# Shaping a nanobody against a SPOR domain-containing protein

Target, from a Peptococcaceae bacterium (possibly one domain of the protein): MADWINGPCFYVSCVDGDKFVLLAGPFRTHQEALDLVDKAAKLACKLDRKAAFYSFGTVKMADGHKQGILNKYLGV

Starting nanobody: QVQLQESGGGLVQAGGSLRLSCVASGRIARLLTVVWFRQAPGKERKFVAAIKDELTDYAESVKGRFTISRDNAKNTVHLQMNSLKPEDTAVYYCHSVLDDDRRRYWGKGTQVTVSS

Structure prediction before any mutation:
């Protein structure tokens, strides 16, 4: 069971063409997301060979009710 | 304040060319993956082209006509648009992630209008 956050939070995210995907989070601080960007990107590339081309970074969201799709794999 | 700034848009006749540019302003930070999107009136924003290091990708509708490139000396990404068609009419947006904070930034957009 991943925790959710009411209010502003941060995620690791990627952009793949027209698709926007939340990879890890929510996190309460930007630093937590920043620290995981490269690890999440590397894992995404192992799971999807096209991910090497995706745009990986951080994003601030209005709330953290969605879970990053790689949370289990990252131990988040 | 960091902003991505697009330039190079305008009005051109079908078959013509335009060259768009995207730069970061407000601080010295390297543009990582740069993606161009476009949005026609009343339509969803659509992917056009992307560059990551030396790798490039294009929407099928622009392959062979558009070329994305990076000028490292000027920290600028260009979109060369040749053989323009009326269907290319849209506001073109630059999107990137900066290397220092890894946050996503969008430009305000530049209008491209192709008349027949």
């Amino acid at each position: 069971m991943a925790d959710w956050i009411n209010g502003p939070c941060f995620y690791v995210s990627c952009v793949d063409g027209d698709k926007f995907v939340l990879l890890a989070g929510p996190f309460r601080t930007h630093q937590e997301a920043l620290d995981l960007v490269d690890k999440a990107a590397k894992l995404a590339c192992k799971l999807d060979r096209k991910a090497a081309f995706y745009s990986f970074g951080t994003v601030k969201m209005a709330d953290g009710h969605k879970q990053g799709i790689l949370n289990k794999y990252l131990g988040v | 304040q960091v902003q991505l700034q697009e330039s190079g848009g305008g009005l051109v006749q079908a078959g013509g060319s335009l060259r768009l540019s995207c730069v970061a302003s407000g601080r010295i930070a390297r543009l990582l993956t740069v993606v161009w999107f476009r949005q026609a009136p009343g339509k969803e924003r659509k992917f056009v082209a992307a560059i990551k290091d030396e790798l490039t990708d294009y929407a099928e509708s622009v392959k062979g006509r558009f070329t994305i490139s990076r000028d490292n000396a000027k920290n600028t990404v260009h979109l060369q648009m040749n053989s323009l068609k009326p269907e290319d009419t849209a506001v073109y947006y630059c999107h990137s992630v900066l290397d220092d904070d890894r946050r996503r930034y969008w430009g305000k957009g530049t209008q491209v209008t192709v008349s027949s």

The target site centres on two strand segments, Ser13 to Val15 and Ser55 to Thr58, with helices contributing His30, Leu34, Val37, Asp38 and Phe53. All structures and binding outcomes here are computed predictions, and none comes from an experiment.

Each variant is made from, and compared with, the best design so far, called the working design. Numbering is sequential along each chain and follows no antibody scheme.

## CDR2 and the target's Phe53

Problem: Does p.Leu55Gln improve on the working design's binding?

Solution: No, predicted binding is on a par, and leucine stays. Both side chains rest against target Phe53, suggesting that this CDR2 position tolerates a polar amide as well as a hydrocarbon.

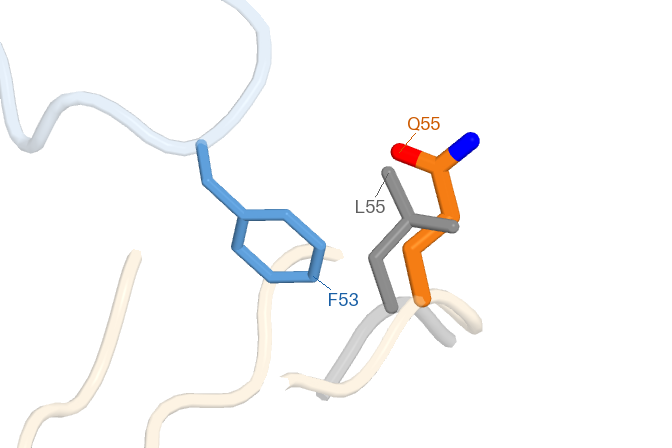
The swap p.Leu55Gln beside target Phe53, with the old side chain gray, the new one orange and the target blue. These views use one predicted model apiece and draw its polar contacts as dashes; the text follows the consensus of the predictions, so the two can differ.

## CDR3 and its neighbours along the target's strands

Problem: Does the p.Thr33Phe/p.Val97Glu/p.Arg103His variant lose affinity?

Solution: Yes, predicted affinity falls sharply, so the swaps are dropped. Originally, binder Thr33 in CDR1 meets target Ser55, while CDR3's Val97 and Arg103 meet target Gly57 and His30. The variant cannot be placed reliably. Added bulk or altered charge could be responsible, but no swap can be singled out.

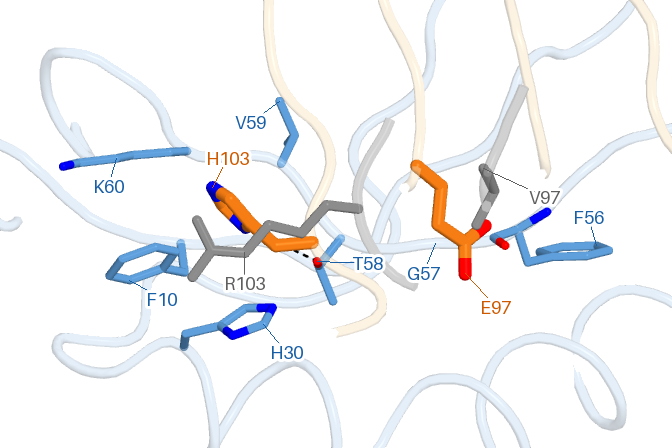
The swaps p.Arg103His and p.Val97Glu, with target His30, Gly57 and Thr58.

Problem: What binding outcome is expected from p.Arg103Pro?

Solution: Binding is likely much impaired, and arginine stays. Binder Arg103 lies against target His30, whereas proline leaves the binding geometry uncertain. Its ring restricts the backbone and may disturb the flanking binder residues, both of which hydrogen-bond to target Thr58.

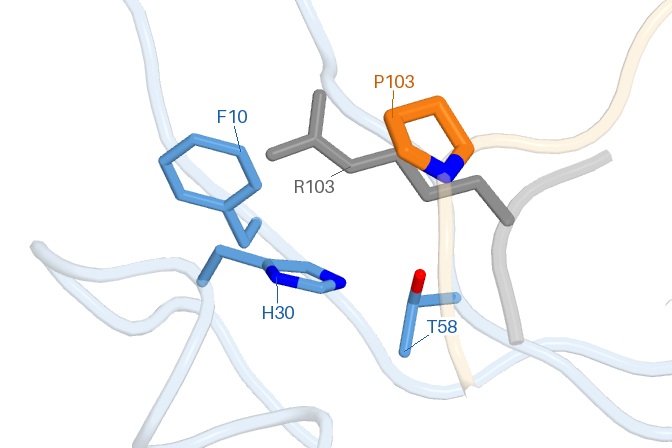
The p.Arg103Pro variant laid onto the earlier design's pose, with target Phe10, His30 and Thr58.

Problem: Would the nanobody bind better or worse after p.Thr33Asn/p.Val97Leu/p.Asp101Thr?

Solution: Far worse, the prediction says, and nothing is kept. Binder Thr33 and Val97 originally touch target Ser55 and Gly57, and binder Asp101 hydrogen-bonds through its backbone to target His30. No dependable complex emerges to show which contact suffers.

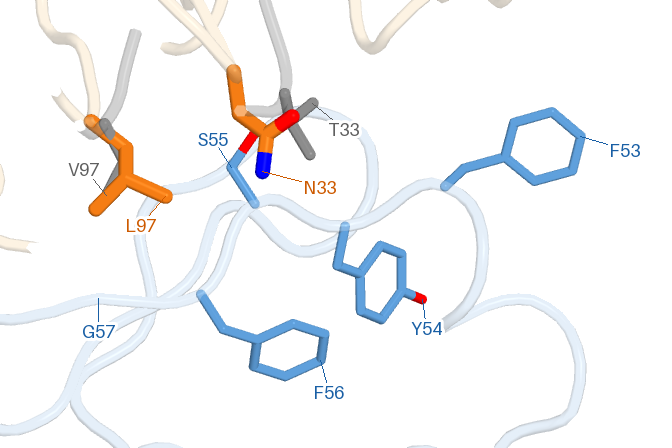
The swaps p.Thr33Asn and p.Val97Leu, with target Phe53 through Gly57.

Problem: Is binding improved in the p.Arg103Thr version?

Solution: No, predicted binding declines, so arginine remains. Where arginine leans on target His30, threonine only grazes target His30 and Thr58. The shorter, branched side chain probably lacks the reach to cover the histidine ring.

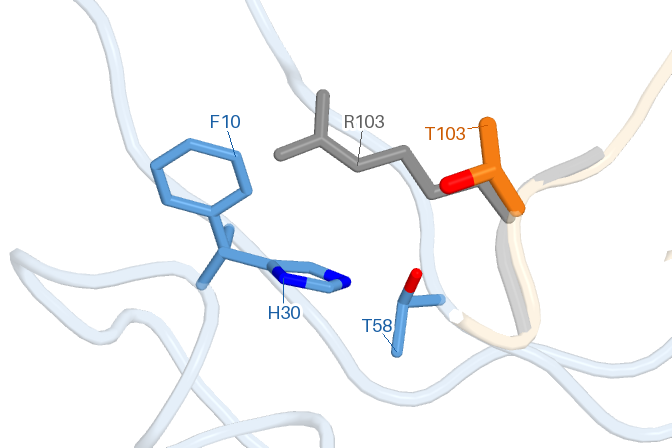
The swap p.Arg103Thr, with target Phe10, His30 and Thr58.

Problem: Does p.Arg102His cost the nanobody affinity?

Solution: Yes, the computed loss is large, and the swap is discarded. Binder Arg102 lies against target Leu34 and Val37, forms a salt bridge with Asp38 and makes backbone hydrogen bonds with Thr58. The variant has no convincing placement. Histidine, shorter and mostly neutral, probably cannot both cross the hydrophobic patch and pair with the acid.

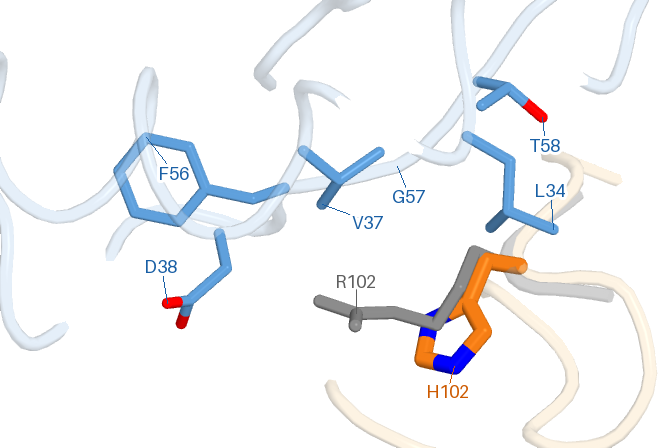
The swap p.Arg102His, with target Leu34, Val37, Asp38 and Thr58.

Problem: How is p.Ala50Tyr/p.Asp57Trp/p.Arg104Ser expected to compare with the working design?

Solution: It likely binds far less well and is set aside. In CDR2, Ala50 skims target Phe53 and Asp57 sits against it. Binder Arg104 hydrogen-bonds to target Ser13, Ser55 and Thr58 and covers Ser13 to Val15. The new arrangement is unresolved, so crowding by the aromatic rings and loss of arginine's contacts both remain possible causes.

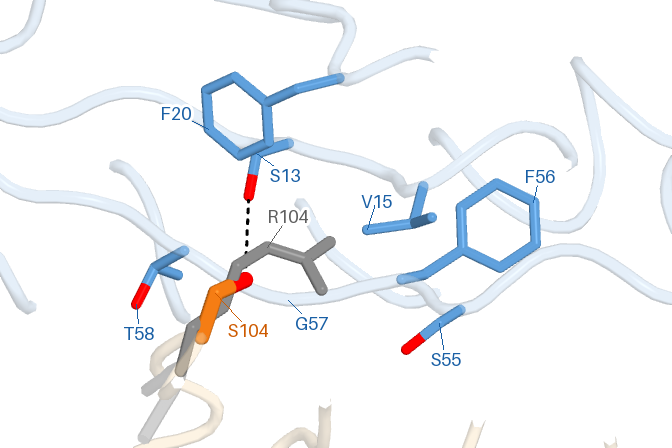
The swap p.Arg104Ser, with target Ser13, Val15, Ser55 and Thr58.

Problem: Would binding be better or worse with p.Val97Leu alone?

Solution: Much worse, as modelled, so valine stays. Binder Val97 fits against target Gly57, where the absence of a side chain exposes the backbone. Leucine yields no trustworthy complex, suggesting that this spot cannot accommodate its extra carbon and different branching.

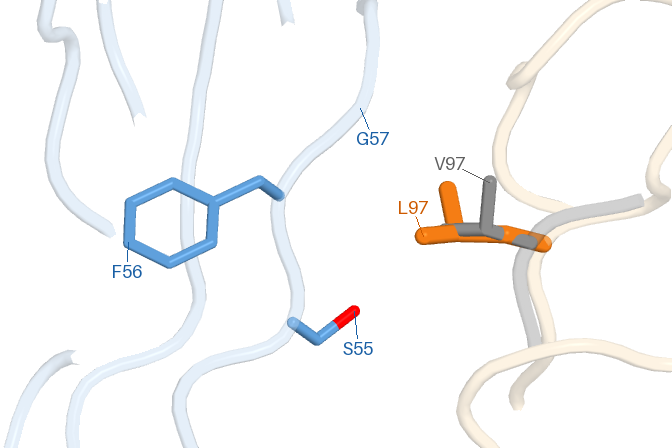
The swap p.Val97Leu, with target Ser55, Phe56 and Gly57.

## The target's Phe53 and Ser13 patches

Problem: Does p.Leu55Ile strengthen binding?

Solution: No, predicted binding is about level, and the working design stands. Isoleucine contacts target Phe53 as leucine does, so the exact branching seems unimportant here.

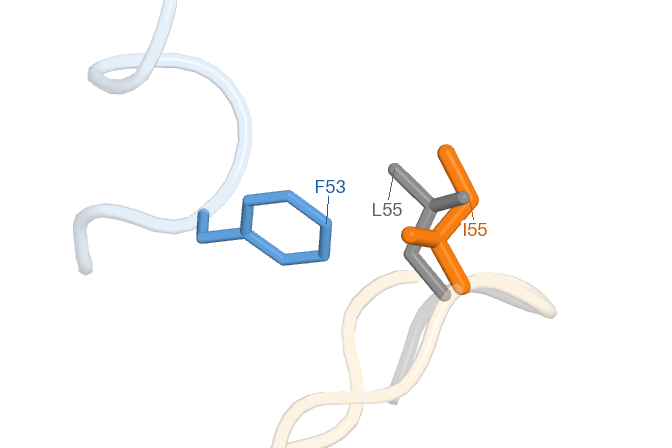
The swap p.Leu55Ile beside target Phe53.

Problem: Is affinity lost with p.Arg104Ile?

Solution: Yes, predicted affinity drops steeply, and isoleucine is not adopted. The binder's arginine side chain hydrogen-bonds to target Ser13 and Ser55, which a hydrocarbon cannot do. That may explain why no clear binding mode is found.

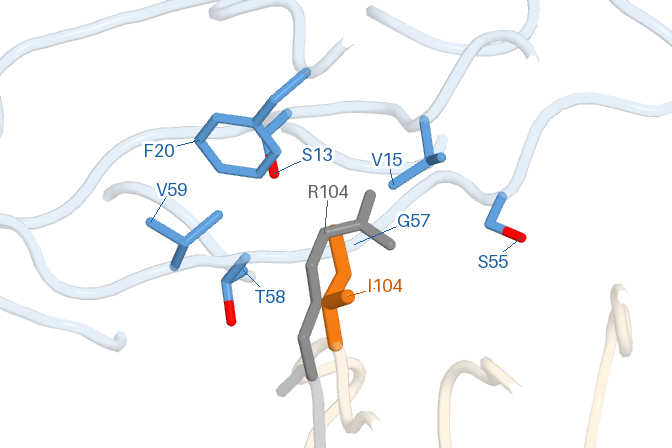
The swap p.Arg104Ile, with target Ser13, Val15, Phe20 and Ser55.

Problem: What is the expected effect of p.Arg104His on binding?

Solution: Binding is likely improved, and this variant becomes the working design. Histidine keeps a hydrogen bond to target Ser13 and contact with Cys14 and Val15, and adds packing against Phe20. It gives up arginine's bonds to target Ser55 and Thr58. A compact ring that can hydrogen-bond plausibly suits this partly polar, partly aromatic patch.

Elsewhere, binder Val97 gains contact with target Ser55, and binder Asp101 gains a backbone hydrogen bond to target Thr58. Binder Phe47 lets go of target Gly17 and Asp18, as does binder Lys52 of target Phe53.

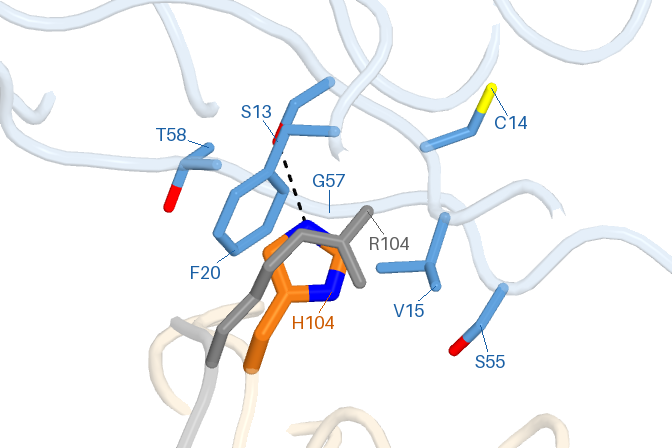
The swap p.Arg104His, with target Ser13, Cys14, Val15 and Phe20.

## CDR1 and the adjoining loops

Problem: Would the nanobody bind better or worse after p.Ile28Ser/p.Leu31Met/p.Asp99Ser?

Solution: Neither, binding is predicted to be similar, and the swaps are left behind. Positions 28 and 31 in CDR1 and 99 in CDR3 make no lasting target contact before or after, which probably explains the tolerance.

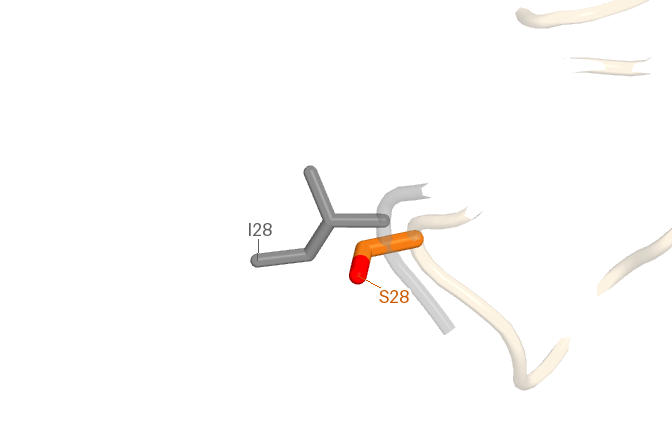
The swap p.Ile28Ser, with no target residue close enough to draw.

Problem: Does the p.Ala29Gly version bind more strongly?

Solution: No, computed binding is much the same, so alanine stays. The swap removes a methyl group from CDR1, where neither residue steadily engages the target.

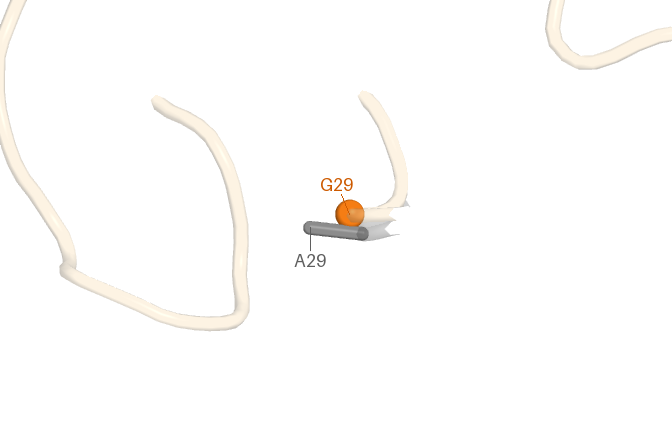
The swap p.Ala29Gly, with no target residue in range.

Problem: Does p.Leu31Met alone reduce affinity?

Solution: No, predicted affinity is preserved, and the working design is unchanged. Neither branched leucine nor flexible methionine touches the target consistently from this CDR1 position.

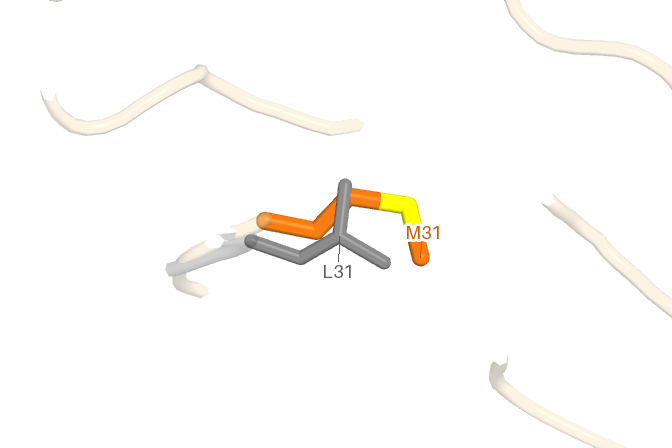
The swap p.Leu31Met, with no target residue nearby.

Problem: What outcome is expected for p.Leu31Met/p.Glu54Gly/p.Leu55Gly?

Solution: Binding is likely improved, and all three swaps enter the working design. Binder positions 31 and 54 have no steady target contact either way, and Gly55 only brushes target Phe53, where leucine rested. However, binder Ala50 and Lys52 now settle against that ring. The glycines may let CDR2 bend closer, especially as p.Leu31Met alone changes little, but their individual effects are not isolated.

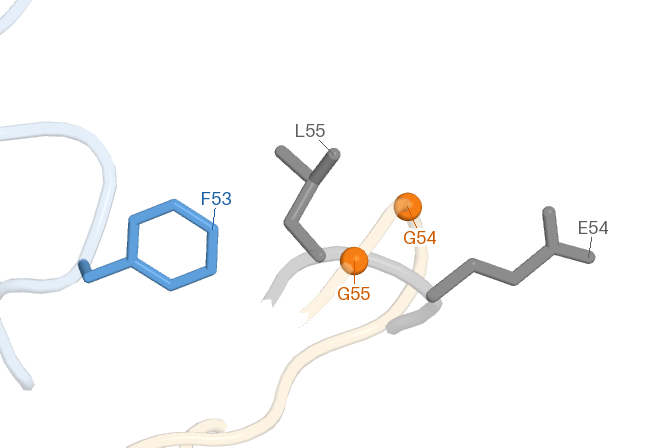
The swaps p.Leu55Gly and p.Glu54Gly beside target Phe53.

## CDR3 between the target's Val15 and His30

Problem: Would binding be better or worse after p.His95Phe/p.Ser96Thr/p.Arg103Asn?

Solution: Far worse, by prediction, so none is retained. Beforehand, binder His95 meets target Val15, binder Ser96 lightly touches target Ser55, and binder Arg103 lies on target His30. The variant's placement is uncertain. Shortening residue 103 may contribute, as with threonine, but the other swaps could matter too.

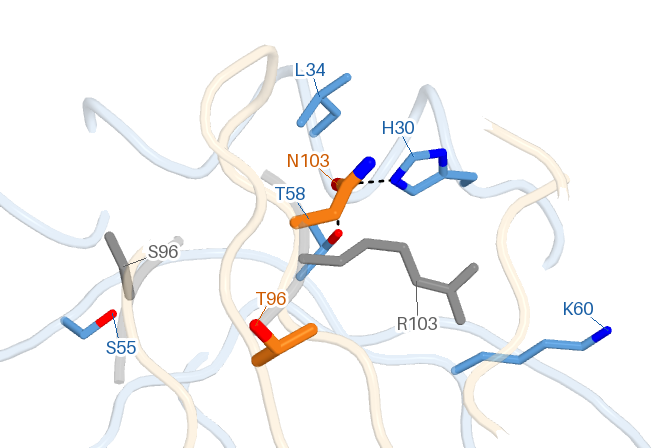
The swaps p.Arg103Asn and p.Ser96Thr, with target His30, Ser55 and Thr58.

## The whole interface

The best design overall carries p.Leu31Met/p.Glu54Gly/p.Leu55Gly/p.Arg104His. It is predicted to bind far better than the starting nanobody, with moderate confidence in the modelled interface.

Final nanobody: QVQLQESGGGLVQAGGSLRLSCVASGRIARMLTVVWFRQAPGKERKFVAAIKDGGTDYAESVKGRFTISRDNAKNTVHLQMNSLKPEDTAVYYCHSVLDDDRRHYWGKGTQVTVSS

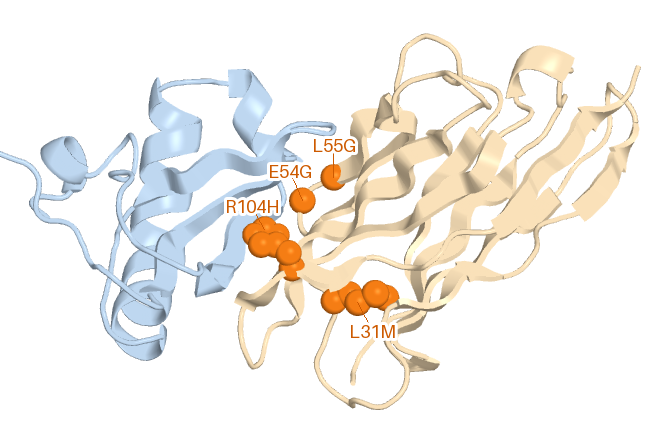
The final complex, with the target pale blue, the binder pale orange and side chains that differ from the start as orange spheres.

The predictions favor an interface carried by CDR3. They prefer compact Val97 against target Gly57, long, positive Arg102 reaching past target Leu34 and Val37 to Asp38, and Arg103 against target His30. Backbone hydrogen bonds tie binder residues 101 and 102 to target Thr58. At binder position 104, they favor histidine, a polar ring that meets both target Ser13 and Phe20.

Around target Phe53, the predictions accept several side chains at binder position 55 and favor the combination containing Gly54 and Gly55, with binder Ala50, Lys52 and Asp57 against the ring. The CDR1 swaps at 28, 29 and 31 appear to matter little. In the binder, the predictions argue against leucine at 97, histidine at 102, proline or threonine at 103, and purely hydrophobic isoleucine at 104.